Substitutions in a minibinder against an Enterobacteriaceae membrane protein

Target, a membrane protein from Enterobacteriaceae (possibly a single domain of it): MPKRYTDQTYYTGDNGYVLGWVAGYSFSLGSEKFSVTNWNEYEFDRDASYAAGNGGKDGINGAVALWWNATPHLTAGVQYRYADNKLGESFLQDGIIYSIKYLF

Starting binder, 90 residues: LKFLIKQVLHELGIPVKNSELELEKDEFVIEASGHRLEVTKDVEVDEENGITYITIIIKITDENGDVYYVVIVTIYDGDQLPLEIVIIIN

The site comprised a face of the target's β-sheet and neighbouring loops. Binder helix 1 lay across target V22, W39, N61 and R81, while binder strand 5 paired with the target backbone from Y98 to F104. All structures and outcomes described here were computed, and none was measured. Each mutant was built on the reference, the best design at that point, and compared with it.

H10->L replaced a helix 1 histidine that rested against target V22 and W39. The mutant underperformed the starting design in silico. Leucine kept the contact with target W39 but lost V22, suggesting that a branched side chain covered this patch less well than a flat ring.

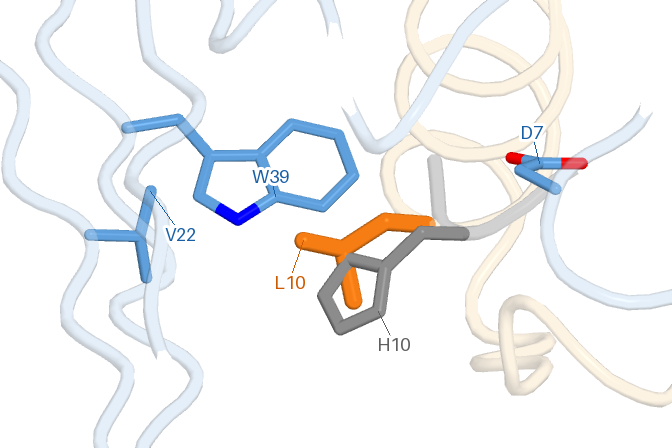
H10->L beside target D7, V22 and W39, with the old side chain in gray, the new one in orange and target residues in blue. Throughout, dashed lines are the polar contacts of just the one model drawn; the discussion ignores those that don't recur across predictions.

F3->L altered a helix 1 residue that lay against target W39, N61, G62, A63 and R81. It outperformed the starting design in silico by a wide margin and became the reference. Leucine retained most of these partners, gave up target G62 and reached L92, while binder H10 gained contact with target G20 and a hydrogen bond to W39. The smaller hydrophobic side chain may have let the helix settle better on the sheet.

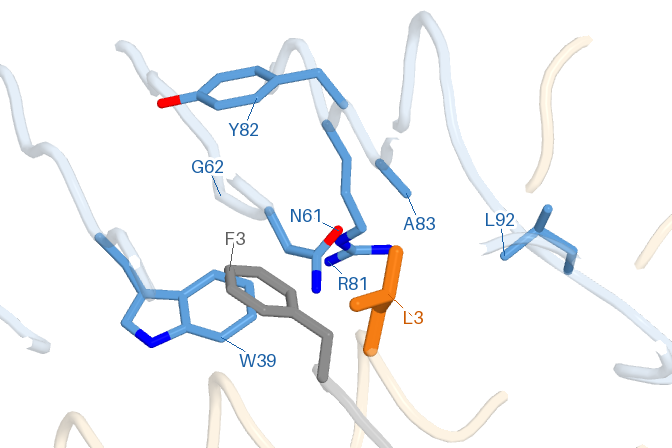
F3->L with target W39, N61, R81, A83 and L92.

In L1->F/L3->R/N18->G, the original loop residues L1 and N18 made backbone hydrogen bonds, the former to target E89 and F91 and the latter to D14, and binder L3 sat by target W39 and R81. In silico, the mutant greatly underperformed. Those loop bonds disappeared, although binder F1 lay against target F91. Arginine bonded to the backbone of target L92 but left W39 and R81. A positive charge probably suited the surroundings of target R81 poorly, though the loop changes could also have been responsible.

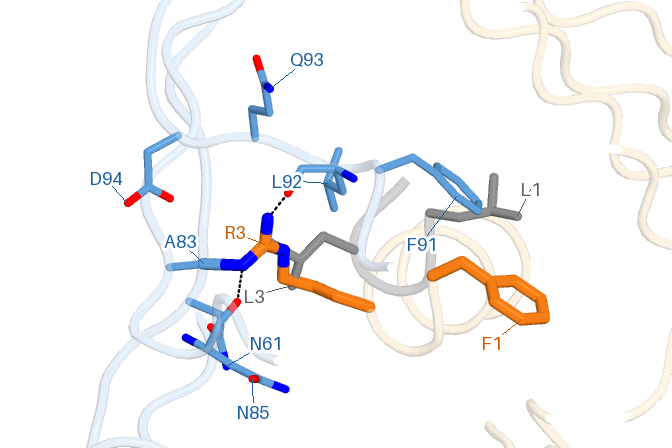
L3->R and L1->F with target N61, A83, F91 and L92.

L4->K changed a helix 1 leucine that only grazed target R81 and Q93. This mutant underperformed in silico. Lysine lay against target R81, bringing like charges together, so repulsion was a likely cause. Binder T74 also lost its hydrogen bond to target Q93.

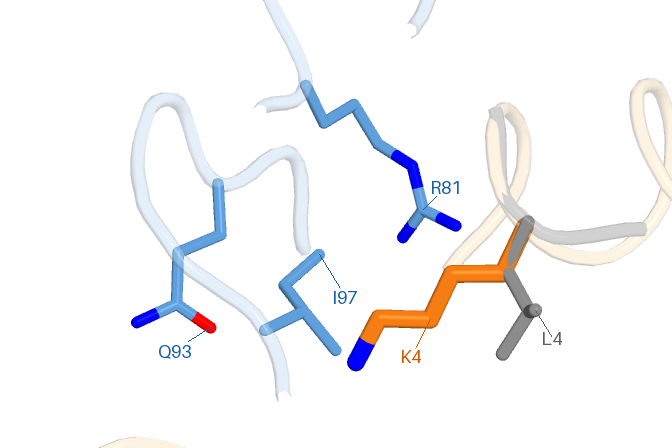
L4->K with target R81, Q93 and I97.

K17->Y/L81->M/V86->Y involved a loop lysine touching target T12 to D14, a loop leucine on target I96 and Y98, and a strand 5 valine paired with target I100 and Y102. The combination underperformed the reference in silico. Binder Y17 reached target Y11 and binder Y86 met target K101, but methionine merely brushed target I96. The loss of hydrophobic packing there may have outweighed the additions.

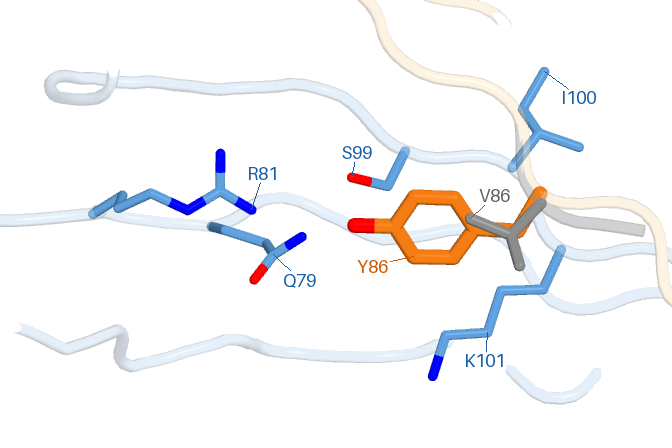
V86->Y with target S99, I100 and K101.

H10->R removed the histidine that now covered target G20, V22 and W39 and hydrogen-bonded to W39. In silico, the reference outperformed it. Arginine bonded to target T9 but lost both V22 and the bond to W39, again consistent with a preference for a ring.

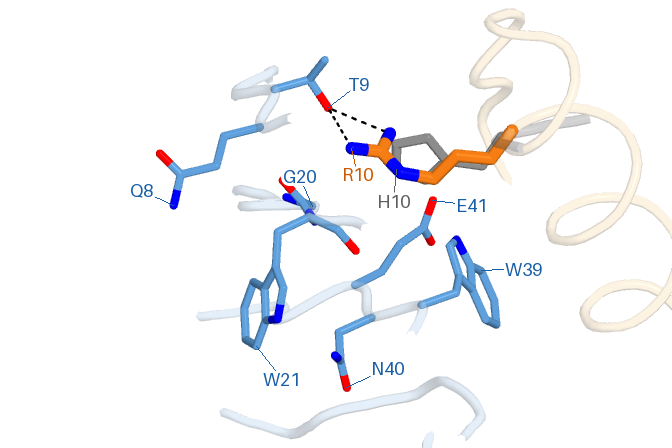
H10->R with target T9, G20 and W39.

P15->V/L81->I/E84->T changed loop residues touching target T9 (binder P15) and target I96 and Y98 (binder L81), along with a strand 5 glutamate that formed a salt bridge with target R81 and hydrogen bonds with Q79 and S99. The mutant outperformed the reference in silico, and all three substitutions were carried forward. Valine added target Y11 and isoleucine added target I97. Threonine kept only the backbone pairing with target Y98 and I100, and binder E11 lost its salt bridge to target K101. Broader hydrophobic contact and threonine's preference for strands may have offset the lost polar bonds, but no single substitution could be credited.

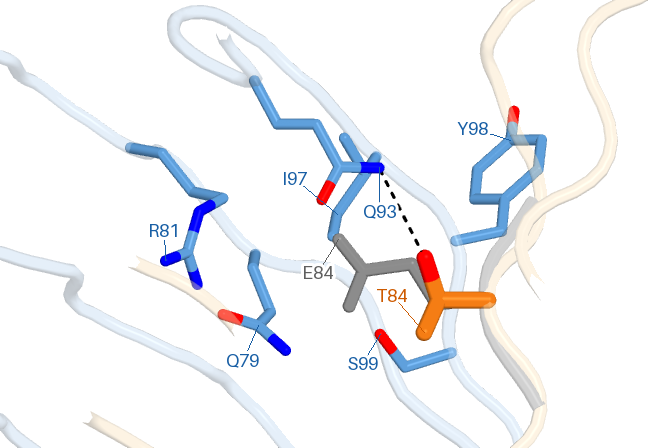
E84->T with target Q79, R81, Y98 and S99.

E11->D shortened a helix 1 glutamate that by then made only marginal contact with target V22 and K101. The result underperformed in silico. Aspartate no longer reached target K101, and neighbouring binder H10 lost target G20 and V22. Its shorter reach and lower helix propensity were both plausible causes.

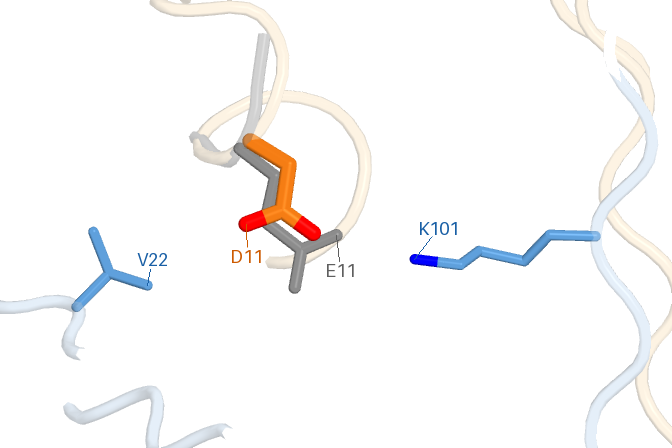
E11->D with target V22 and K101.

H10->K/I81->K/V86->N replaced the ring over target G20 to V22 and W39, the isoleucine on target I96 to Y98, and the valine paired with target I100 and Y102. It underperformed severely in silico. Binder K10 formed a salt bridge with target D7 but kept only W39 of its former patch. Binder K81 hardly engaged the target, and adjacent P82 lost its backbone pairing with target Y98, whereas binder N86 stayed paired. New charge pairs apparently could not compensate for uncovering two largely nonpolar patches.

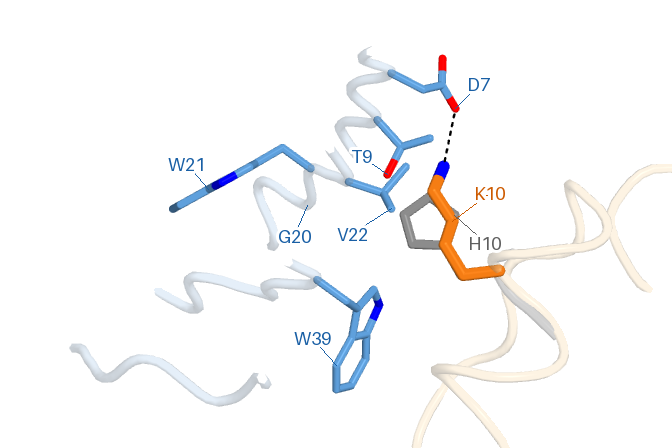
H10->K with target D7, G20, V22 and W39.

V8->E/H10->F altered two helix 1 residues, a valine with no stable target contact and the histidine over target G20 to V22 and W39. This pair outperformed the reference in silico and was retained. Glutamate formed a salt bridge with target K101, and binder E11 regained its own. Phenylalanine could not hydrogen-bond to target W39, but it covered the same patch and extended to T9. The aromatic packing, the added charge pairing or both could have produced the gain.

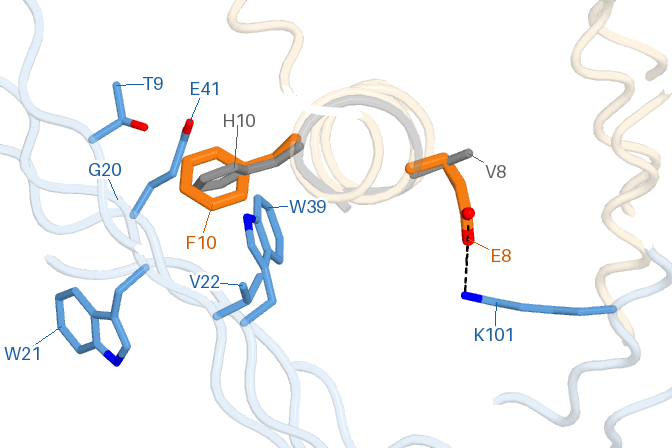
H10->F and V8->E with target T9, V22, W39 and K101.

E11->D was then made in this new reference, where the glutamate bridged to target K101. In silico it underperformed here too. Aspartate preserved the bridge, but binder L3, V15 and N18 lost contact with target Q93, T9 and L87, respectively, as other contacts formed. Charge alone thus seemed insufficient, and the shorter side chain may have shifted the helix.

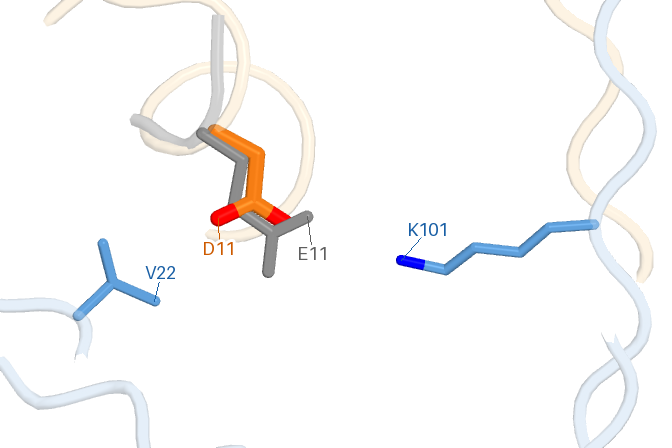
E11->D in the binder carrying E8 and F10, with target V22 and K101.

Q7->M/T84->E exchanged a helix 1 glutamine, which lay on target W39 and hydrogen-bonded to R81, and the threonine paired with target Y98 and I100. The reference outperformed this mutant in silico. Glutamate recovered its bonds to target Q79, R81 and S99. Methionine touched target W39 and A63, but neither it nor the backbone of binder L3 bonded to target R81. That arginine may have been better engaged from the helix than from the strand, although the two effects were not separated.

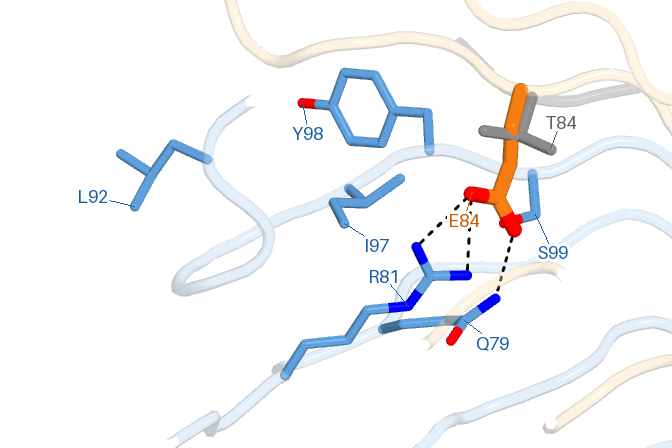
T84->E with target Q79, R81, I97 and S99.

L3->H/S19->K/V86->W replaced the leucine among target W39, N61, L87 and Q93, a loop serine hydrogen-bonded to target D14, and the valine beside target K101. The mutant underperformed by a large margin in silico. Histidine lost target Q93 and the backbone bond to R81, lysine lost the side-chain bond to target D14, and tryptophan kept valine's contacts. Greater polarity at binder position 3 and removal of the serine hydroxyl were both possible causes.

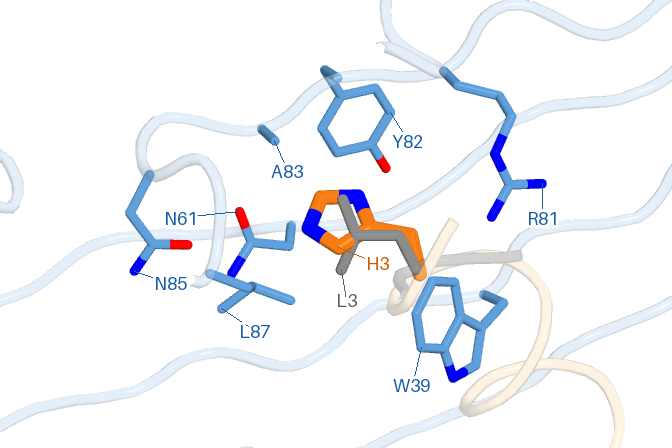
L3->H with target W39, N61, R81 and L87.

L3->I/S19->V changed the same leucine beside target W39 and the serine bonded to target D14. In silico, this mutant heavily underperformed. Isoleucine lost target Q93 and the backbone bond to R81, valine touched target D14 without hydrogen bonding, and binder F10 slipped off target G20 and W21. A β-branched residue may have seated the helix poorly, but the lost loop bonds offered an equally reasonable explanation.

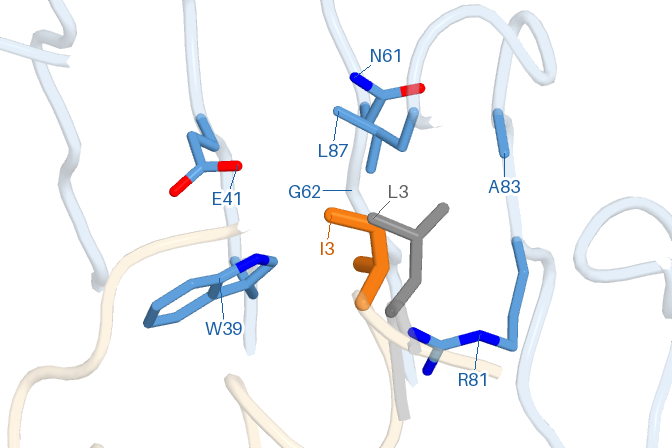
L3->I with target W39, N61, R81 and L87.

P82->T altered the proline just before strand 5, which contacted target L92 and I97 and paired with Y98. It underperformed the reference in silico. Threonine kept the backbone pairing but neither packing contact, and binder F10 lost target T9, G20 and W21. The proline ring probably supplied both nonpolar surface and a rigid entry into the strand.

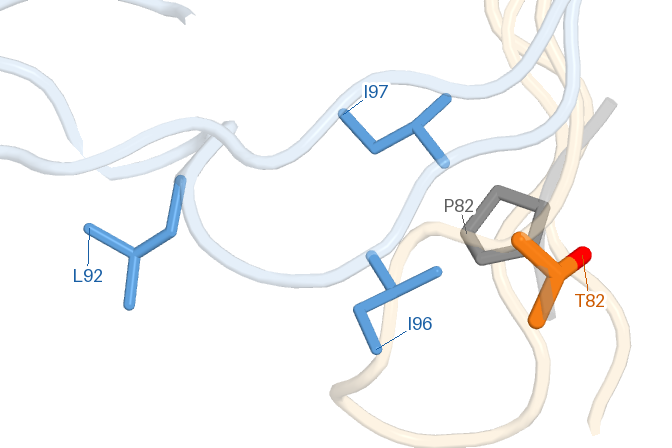
P82->T with target L92, I96 and I97.

Q7->K/I87->E replaced the glutamine at target W39 and R81 and a strand 5 isoleucine lying against target F104. The reference far outperformed it in silico. Neither new residue held a stable contact, and the binder was modelled in a different orientation. Lysine near target R81 and glutamate beside the nonpolar target F104 could each have disfavoured the original arrangement.

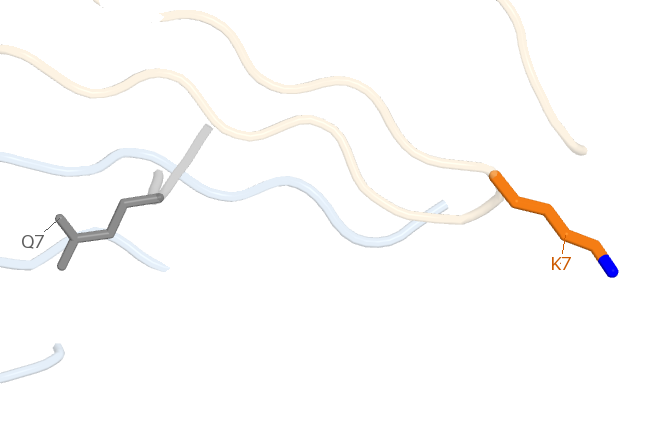
Q7->K, with the previous binder superposed on the new pose and no target residue near enough to draw.

T84->I/V86->W changed two strand 5 residues that paired with target Y98, I100 and Y102, the valine also touching K101. This mutant underperformed in silico. The pairing persisted, isoleucine added contact with target I97, and tryptophan remained against target K101. The contacts did not explain the result.

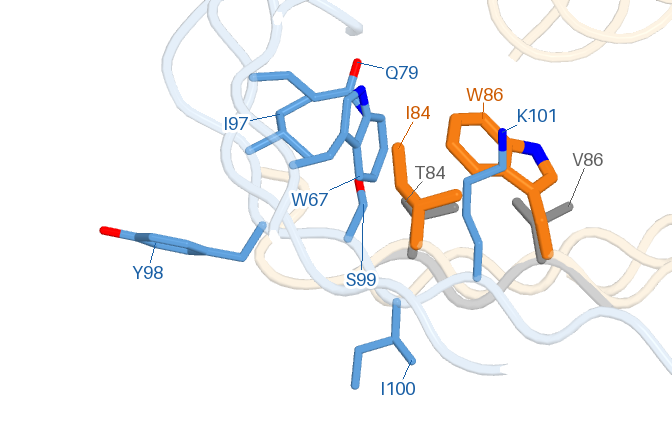
T84->I and V86->W with target I97, Y98, I100 and K101.

The best design overall carried F3->L/V8->E/H10->F/P15->V/L81->I/E84->T. It far outperformed the starting binder in silico, and its interface was predicted with confidence.

Final binder: LKLLIKQELFELGIVVKNSELELEKDEFVIEASGHRLEVTKDVEVDEENGITYITIIIKITDENGDVYYVVIVTIYDGDQIPLTIVIIIN

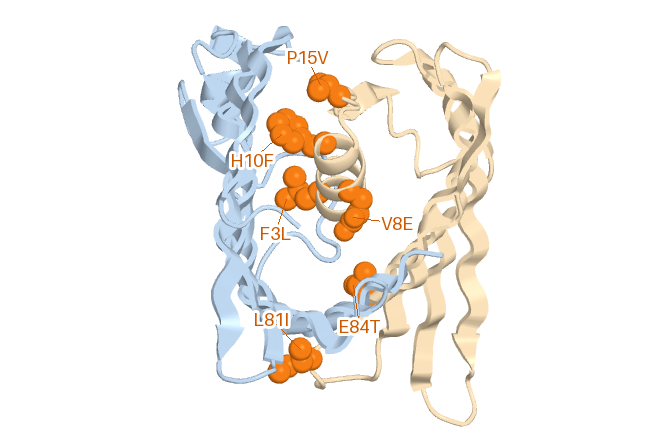
The final complex, with the target in pale blue, the binder in pale orange and side chains that differ from the start as orange spheres.

Against this target, the predictions favoured a helix packed around target W39 together with a strand paired along target Y98 to F104. On the binder helix, leucine at position 3 gave the only gain traced to a single substitution. Position 10 favoured a flat ring over target G20 to V22 and W39, with phenylalanine in the best design. That design also offered Q7 to target R81 and glutamates at positions 8 and 11 to target K101. In and around the strand, the favoured binder residues were I81 and P82 on the hydrophobic stretch near target I97, compact β-branched T84 and V86, and I87 against target F104. Binder V15 covered target T9 and Y11, and binder S19 hydrogen-bonded to target D14. Apart from those at binder positions 3, 4, 10, 11 and 82, all substitutions were tested only in combination, so the other preferences were less certain.

The predictions disfavoured lysine at binder position 4 beside target R81, leucine or arginine at binder position 10, aspartate at 11 and threonine at 82. Combinations also fared poorly when they put positive charge at binder position 3 or 7, charge at 81 or 87, or a large aromatic residue at 86. Overall, they favoured covering the nonpolar patches and preserving backbone hydrogen bonds over adding salt bridges at their expense.